Mutating a minibinder against a bacterial peptidase C51 domain-containing protein

Target sequence: MLAVAGAQADAAVREQPRNSNRGPEVDAYLRRAGVHPGLAWCCAFTYWCFDEAAQQAGRINPMFKTAGCLNHWQNAQRQGARRLLARDAVADPSAVPPGAIFIMDFGGGLGHTGFVERIEGGYIHTIEGNTDASQGREGGGVYRLQRKLASINKGFIDYAGV

Starting binder sequence: RRGRLTPEEYEEFMRRQAEIARKVIEENADDERLSGWSAFQIFLAASKDERREFMDEDDYEYNILMYKRIKRMFFRLLEERRR

Structure prediction before any mutation:
């Protein structure tokens, strides 16, 4: 699924209009996750990538179907996914494999999520939807970013053994 | 906490949120690897327990309003720091 996510980042998928939570690709991510267009879509993007990768491989998509990143955190183990808590990832970053999904919790039902490509020097190299690495010049979209490992306050979800 | 904030409670809430925002901005504003959005999300994570003390988790409409107000406050402070 990282190759699928990477292709979306390489295609520079963007919201249309800027910062609208809309656009042909964004709407498709949300629809695949079973929700209306116009909503926050970071989790729907991760689900879409898993579903695309499964379809391309002729396999069953292992990911819990949701557009909500905190709902994903709550339910991923029902699918057999491994959850790694934030504190444990900081203590041993090598426990976070490529393709793991990070989860941030902002309270009030709000959060953020994306894919881990790799971790180096206390930073996570990510592929994410519903974010912006352009400082507003290109608006929200699918981007490669860096984040501090220590800023991931919930943890990571790993489907590798599923 | 139940109910919406009084004007006095709102001023205290915003003061506490701003205090956390300033710390996050000072720690992260010069990190060229982080976007302003990433810094804001660090702030959201760092301040969520403080918000829980002032906000009713069941009043979604009000929580969205407060989210928009703390977002505006954060980006104003970030802009001021970067000037």
């Amino acid at each position: 699924m990282l190759a699928v996510a990477g292709a979306q980042a390489d295609a520079a998928v963007r919201e249309q209009p800027r910062n609208s939570n809309r656009g042909p690709e964004v709407d498709a991510y949300l629809r695949r996750a079973g929700v209306h267009p116009g909503l926050a879509w970071c989790c729907a993007f991760t689900y879409w990538c898993f579903d695309e990768a499964a379809q391309q491989a002729g396999r069953i998509n292992p990911m819990f179907k949701t557009a909500g990143c905190l709902n994903h955190w709550q339910n991923a183990q029902r699918q057999g996914a491994r959850r790694l808590l934030a504190r444990d990832a900081v203590a041993d970053p090598s426990a976070v494999p490529p393709g793991a999904i990070f989860i941030m919790d902002f309270g009030g039902g709000l959060g953020h999520t994306g894919f881990v490509e790799r971790i180096e020097g206390g930073y996570i190299h990510t592929i994410e939807g519903n974010t912006d690495a352009s400082q507003g010049r290109e608006g929200g979209g699918v981007y490669r970013l860096q984040r501090k490992l220590a800023s991931i306050n919930k943890g990571f979800i790993d489907y590798a053994g599923v | 906490r139940r109910g919406r904030l009084t004007p006095e409670e709102y001023e205290e809430f915003m003061r506490r949120q701003a205090e956390i925002a300033r710390k996050v901005i000072e720690e992260n504003a010069d990190d060229e690897r982080l976007s302003g959005w990433s810094a804001f999300q660090i702030f959201l994570a760092a301040s969520k327990d403080e918000r829980r003390e002032f906000m009713d988790e069941d009043d979604y409409e009000y929580n969205i309003l407060m989210y928009k107000r703390i977002k505006r406050m954060f980006f104003r402070l970030l802009e001021e720091r970067r000037r």

All structures and binding effects here are evaluated by computation rather than measured.

The first mutant is Q41->S, in the binder's second helix, where Q41 lies against target F106 and H112 and hydrogen-bonds to target R147. Q41->S is worth a look, because it improves predicted binding. Serine keeps the bond to R147 and the contact with F106, trading H112 for target M104. Binder W37 now reaches target D132, and binder Y60 reaches target G109, so the shorter side chain may let the binder settle closer. This mutant becomes the running best.

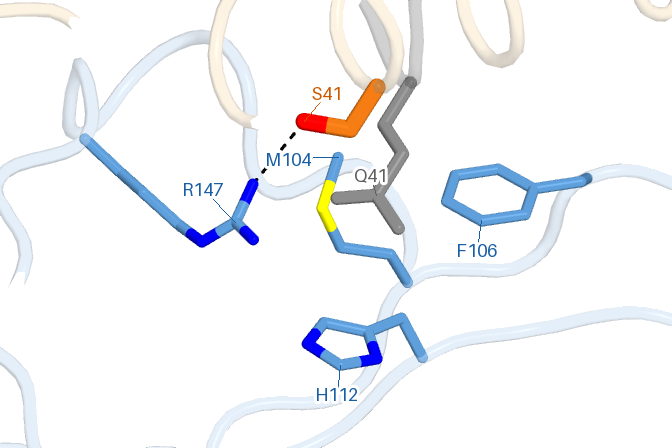
Q41->S beside target M104, F106, H112 and R147, with the old side chain gray, the new one orange and target residues blue. Here and below, any dashes link polar atoms that lie close in one sampled model; the text goes by what most predictions agree on, which may be fewer bonds.

Next come I42->D and K48->A, both in the second helix. I42 touches target S151, while K48 runs along target D105, F106 and G107 and forms a salt bridge with D105. As a result of the pair, predicted affinity is lost. D42 hydrogen-bonds to S151, but A48 retains only F106. Binder R52 takes over the bridge to D105, and binder Y60 leaves target G109. Shortening the lysine is a plausible cause, though this mutant cannot separate the two mutations.

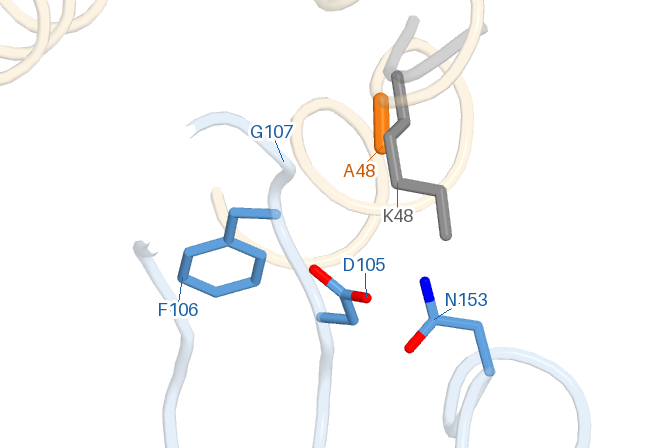
K48->A with target D105, F106, G107 and N153.

S38->V and L44->M also fall in the second helix. S38 hydrogen-bonds to the backbone of target Q146, and L44 rests on target F106. This variant is predicted to be a much weaker binder than the running best. It has no reliable placement on the target, so there are no new contacts to read. Valine lacks the hydroxyl that makes the bond to Q146, but either mutation could be responsible.

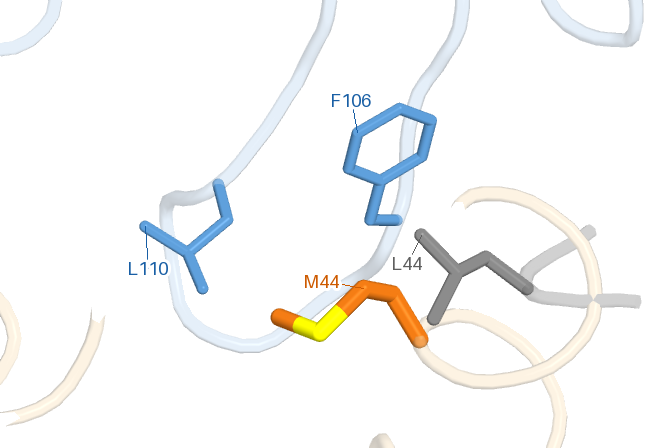
L44->M with target F106 and L110.

The next mutant combines D31->H, W37->F, S41->R and L44->E. D31, in the loop before the second helix, hydrogen-bonds to target Y123. W37 touches target D132, S41 meets target M104, F106 and R147, and L44 touches F106. Judged against the running best, the modelled hold on the target is far looser, and the binding position is uncertain. An arginine beside R147 and a glutamate against the F106 ring both look unfavorable, although neither is tested alone.

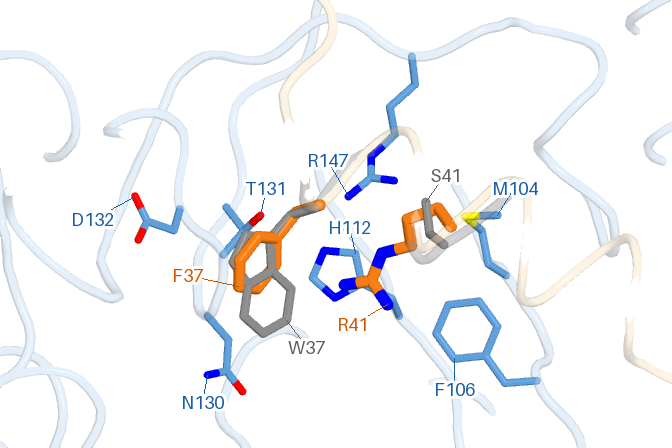
S41->R and W37->F, laid onto the earlier pose, with target M104, F106, D132 and R147.

S38->V is now made alone, at the serine that bonds to the backbone of target Q146. Predicted affinity after this mutation stands far below that of the running best. Valine leans on target R147, the binder shifts, and binder Y60 loses target G109 and L110. In this design the serine's hydrogen bond seems to help hold the binder in register.

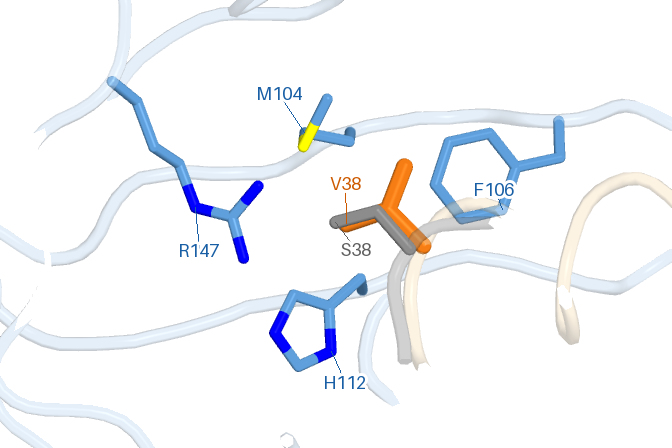
S38->V with target M104, F106, H112 and R147, the old binder laid onto the new pose.

The binder is then altered by S38->V and I42->D, at the residues facing the target's Q146 backbone and S151. Its predicted grip is thereby greatly loosened, and no dependable complex emerges. The valine alone already carries a large penalty, so this says little about D42 except that it offers no rescue here.

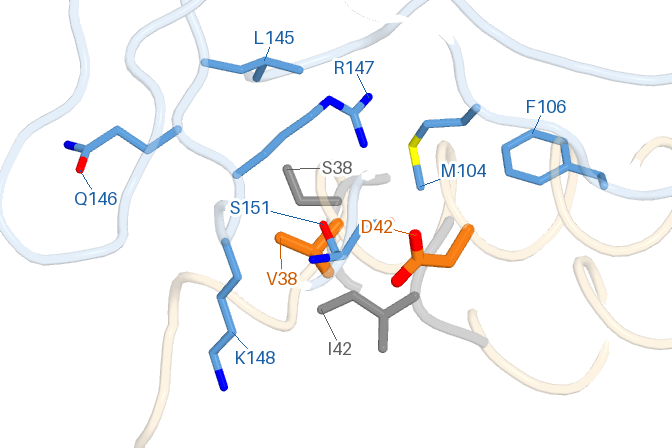
I42->D and S38->V, laid onto the earlier pose, with target Q146, R147, K148 and S151.

R33->L, S35->V, A45->S and R82->S are spread across the binder. In the loop, R33 lies against target Y123 and Q146 and hydrogen-bonds to the latter, while S35 grazes target D132, A133, Q135 and L145. A45 in the second helix touches target N153, and R82 in the third hydrogen-bonds to target Q135. The set merits a look, because it severely impairs predicted binding. The binder cannot be placed with confidence. Losing the arginines' hydrogen bonds may matter, but the blame cannot be divided.

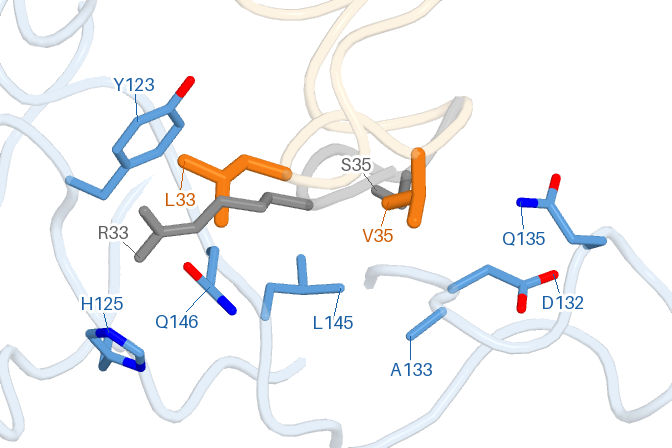
R33->L and S35->V, laid onto the earlier pose, with target Y123, D132, A133, Q135, L145 and Q146.

N28->D changes a residue in the first helix that hydrogen-bonds to target K148. As a result, much of the predicted affinity is lost, and the binding position becomes doubtful. An aspartate might have been expected to pair well with the lysine, so the contacts do not explain this result.

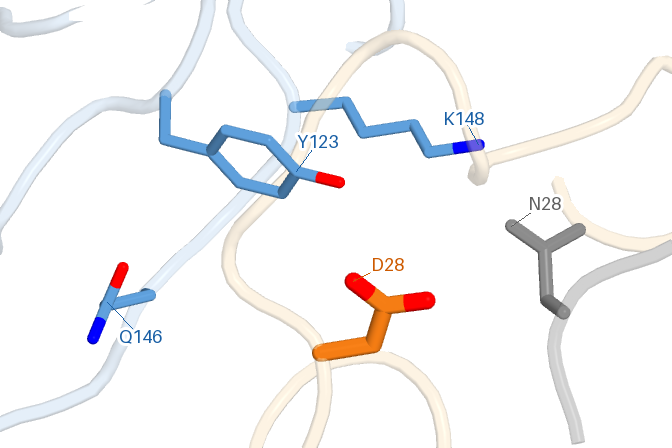
N28->D, laid onto the earlier pose, with target Y123, Q146 and K148.

S38->A removes just the hydroxyl that bonds to the backbone of target Q146. This variant is modelled as a far weaker binder than the running best, with no trustworthy orientation on the target. Alanine adds no bulk, which suggests that the missing hydrogen bond, more than crowding, is what hurts at position 38 in this design.

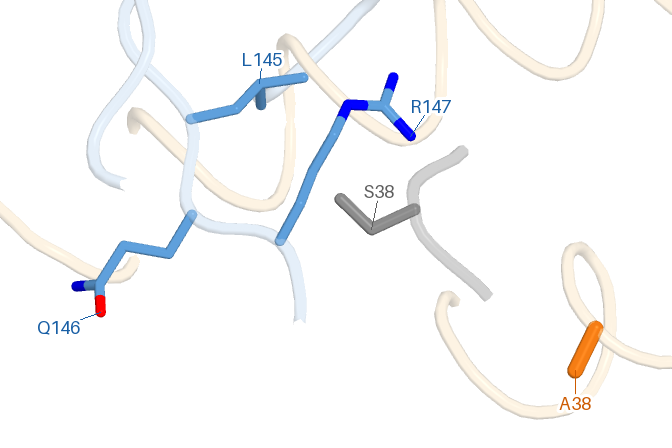
S38->A, laid onto the earlier pose, with target L145, Q146 and R147.

S35->T adds a methyl group to the loop serine that brushes target D132, A133, Q135 and L145. Judged against the running best, the predicted hold is looser. Threonine makes fuller contact with A133 and L145, but neighboring binder L34 comes away from target R147. The branched side chain may nudge the loop, gaining contact in one place at the expense of another.

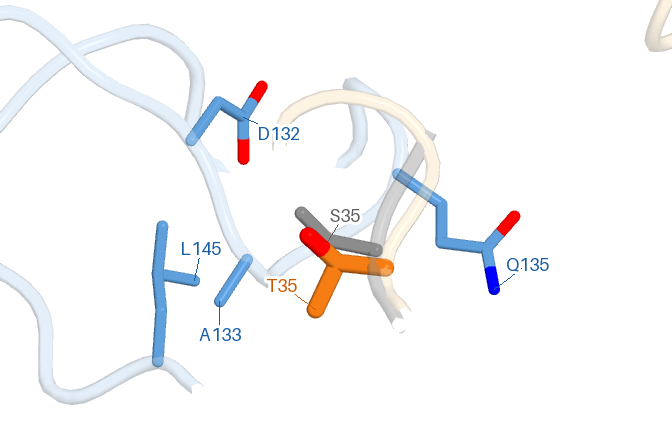
S35->T with target D132, A133, Q135 and L145.

S38->D, K48->R, R51->K and N63->S come together. S38 bonds to the target's Q146 backbone, and K48 bridges to target D105 while lying along F106 and G107. R51 in the second helix and N63 in the third bond to the backbones of target F106 and G108, respectively. Computed affinity after these mutations stands far below that of the running best. D38 forms a salt bridge with target R147, and R48 and K51 preserve their predecessors' interactions, though R48 sits near the like charge of target K154. S63 makes no lasting contact, and binder Y60 leaves target G109. The lost backbone bonds at 38 and 63, together with the repulsion, may outweigh the new bridge.

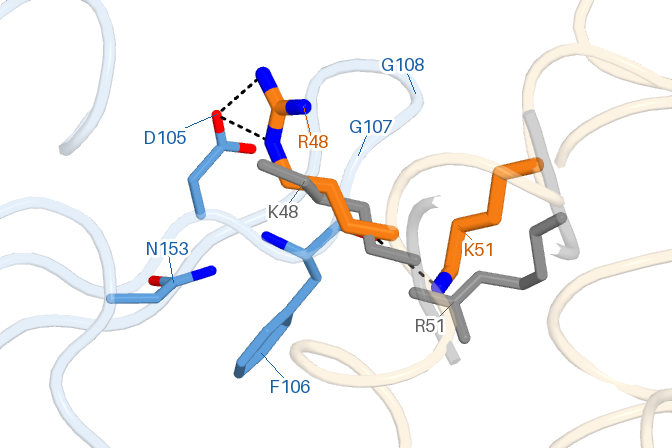
K48->R and R51->K with target D105, F106, G107, G108 and N153.

The binder is next altered by I42->N and N63->Q, where I42 touches target S151 and N63 bonds to the backbone of target G108. Its modelled grip is thereby loosened. N42 hydrogen-bonds to S151, but Q63 only skims G108. Binder N28 also loses its bond to target K148, A45 its contact with target N153, and K48 its bridge to target D105. Glutamine may be too long for the G108 bond, though its effect is not isolated.

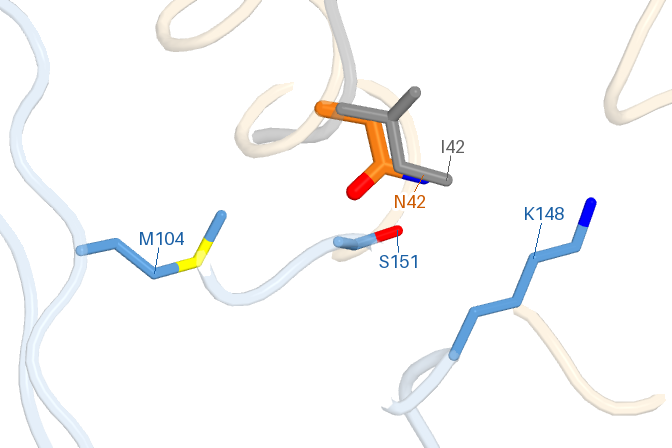
I42->N with target M104, K148 and S151.

L44->I and K48->L both replace residues touching target F106, with K48 also reaching target D105 and G107. The pair deserves a look, because it sharply impairs predicted binding. No convincing arrangement of the complex is found. Leucine cannot pair with D105, and isoleucine branches closer to the helix backbone, which may fit the ring less well. Either could contribute.

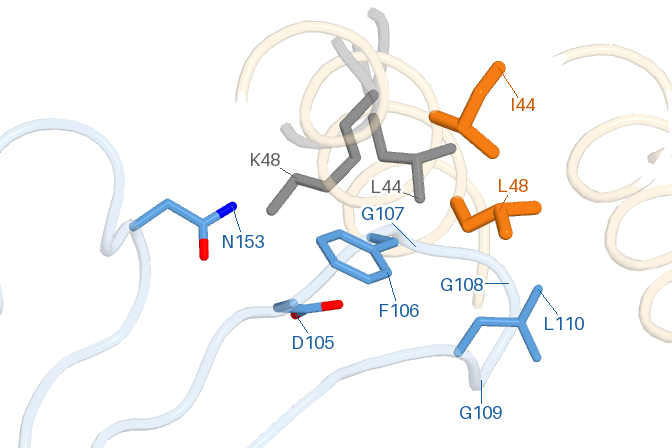
K48->L and L44->I, laid onto the earlier pose, with target D105, F106, G107 and L110.

K48->A, made alone, shortens the lysine that spans target D105, F106 and G107. As a result, affinity is predicted to drop. Again A48 keeps only F106, binder R52 picks up D105, and binder Y60 loses target G109. The substitute bridge apparently does not make up for the lysine. This mutation suffices to explain the earlier decline of its pairing with I42->D.

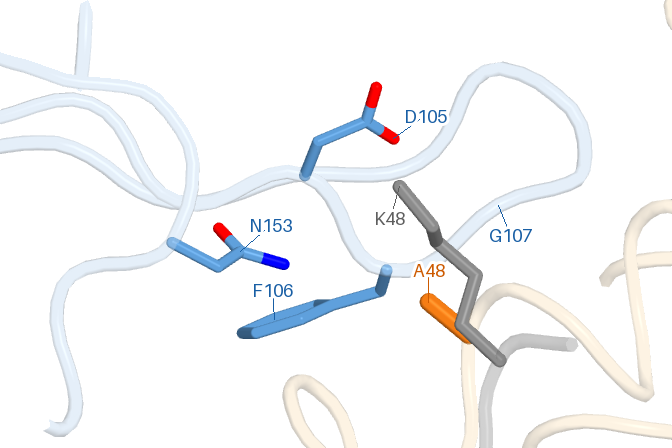
K48->A with target D105, F106, G107 and N153.

The next mutant carries S41->D, I42->D, L44->M and Y60->L. S41 touches target M104 and F106 and bonds to target R147, I42 touches target S151, and L44 touches F106. Y60, in the third helix, lies against target G109 and L110. This variant is predicted to be a stronger binder than the running best. D41 keeps M104 and F106 and forms a salt bridge with R147, while D42 bridges to target K148 and hydrogen-bonds to S151. M44 stays on F106, which binder Y67 now joins, and L60 only brushes the target. Binder S38 gives up its bond to target Q146 and rests against R147. Matching the basic R147 and K148 with acids is a likely source of the gain, though no mutation is isolated. All four are carried forward.

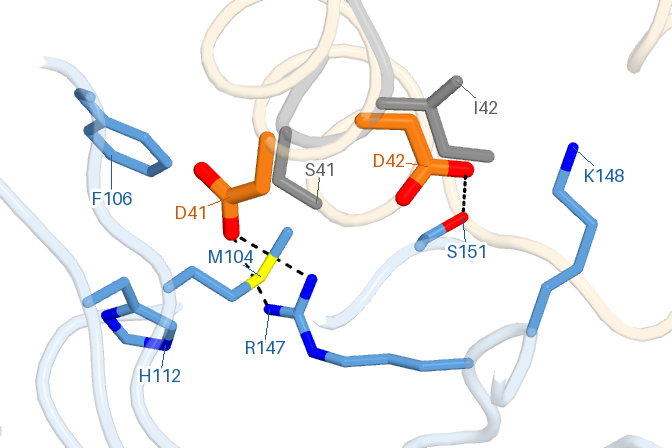
S41->D and I42->D with target M104, F106, H112, R147, K148 and S151.

W37->E and S38->V are made on this new design, in which W37 touches target D132 and S38 touches target R147. Judged against the running best, the predicted hold is firmer. E37 stays against D132, V38 contacts target L145 as well as R147, and binder L34 leaves R147. Serine had already lost its backbone bond, so valine probably now adds nonpolar contact without the earlier cost. The contacts do not show why a glutamate would help beside the acidic D132, and the credit cannot be split. Both mutations are kept.

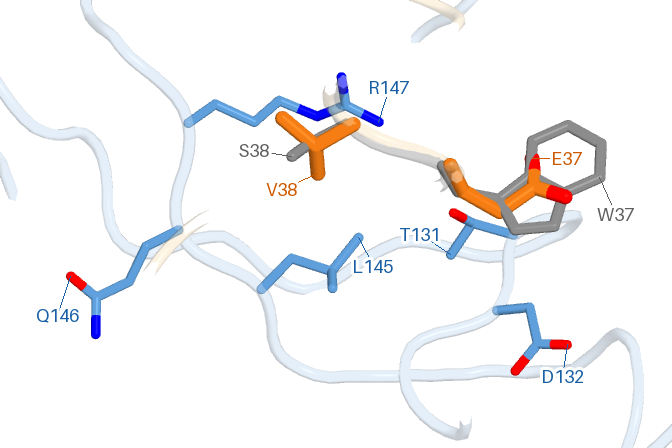
S38->V and W37->E with target T131, D132, L145, Q146 and R147.

N28->D is tried on this background, where N28 again hydrogen-bonds to target K148. Predicted affinity after the mutation stands far below that of the running best, and the binder's position is once more unresolved. The result holds in both backgrounds, hinting that the neutral amide matters, although the contacts do not reveal why.

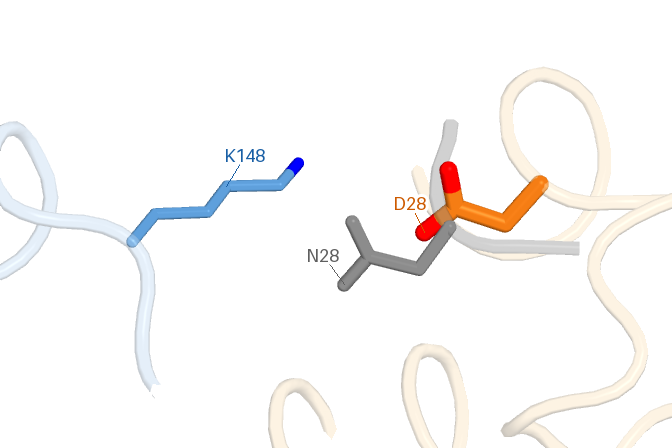
N28->D, laid onto the earlier pose, with target K148.

The binder is altered by E37->S, V38->L, L60->W and Y67->M. E37 touches target D132, and V38 touches target L145 and R147. In the third helix, L60 grazes target G108, G109 and L110, and Y67 lies against target F106 and L110. The predicted grip is thereby much loosened. L38 keeps the valine's partners, but S37 scarcely reaches the target, and neither W60 nor M67 holds a contact. Binder N63 loses its bond to target G108, and binder D31 no longer lies against target Y123. The third helix seems to lose its footing, perhaps through loss of the Y67 ring, though the other mutations may share the blame.

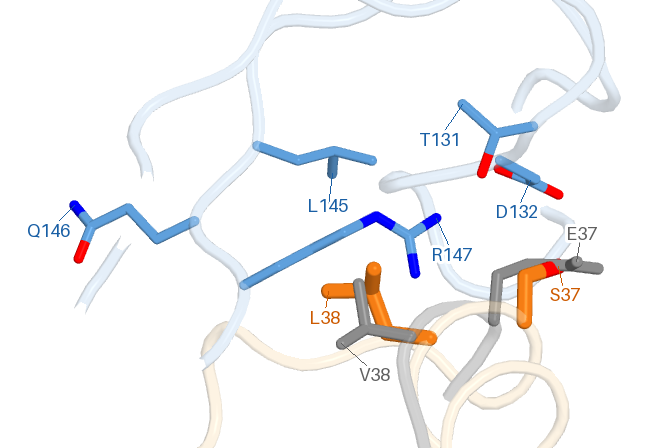
V38->L and E37->S with target T131, D132, L145, Q146 and R147.

The best design overall is the one reached with W37->E and S38->V. It differs from the start by W37->E, S38->V, Q41->D, I42->D, L44->M and Y60->L. It is predicted to bind far better than the starting binder, and its interface is modelled with confidence.

Final binder sequence: RRGRLTPEEYEEFMRRQAEIARKVIEENADDERLSGEVAFDDFMAASKDERREFMDEDDLEYNILMYKRIKRMFFRLLEERRR

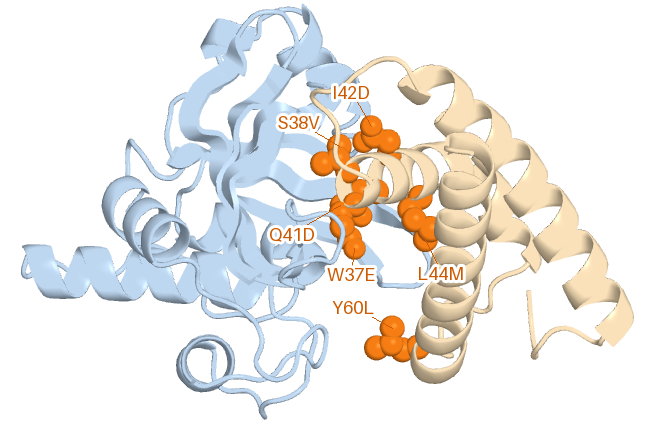
The final complex, with the target pale blue, the binder pale orange and the side chains that differ from the start as orange spheres.

Against this target, the predictions favor a second helix that brings acids to the basic R147 and K148 region while covering F106. Binder D41 pairs with target R147, and D42 hydrogen-bonds to target S151. Around target F106, the favored binder has a nonpolar methionine or leucine at 44, a long lysine at 48 that also reaches target D105, and a tyrosine at 67 that also covers target L110. Binder R51 and N63 supply hydrogen bonds to the target backbone at F106 and G108. On the other side, it keeps a neutral N28 against target K148, with D31 and R33 against target Y123 and R33 also bonding to Q146.

Binder position 38 depends on its surroundings. The predictions favor serine while it bonds to the target's Q146 backbone, and accept valine against target L145 and R147, alongside E37, in the design where that bond is already gone. They disfavor aspartate at 28, threonine at 35 and alanine at 48. With less certainty, because these come only in combination, they also disfavor arginine at 41, glutamate at 44, and replacing N63 or Y67.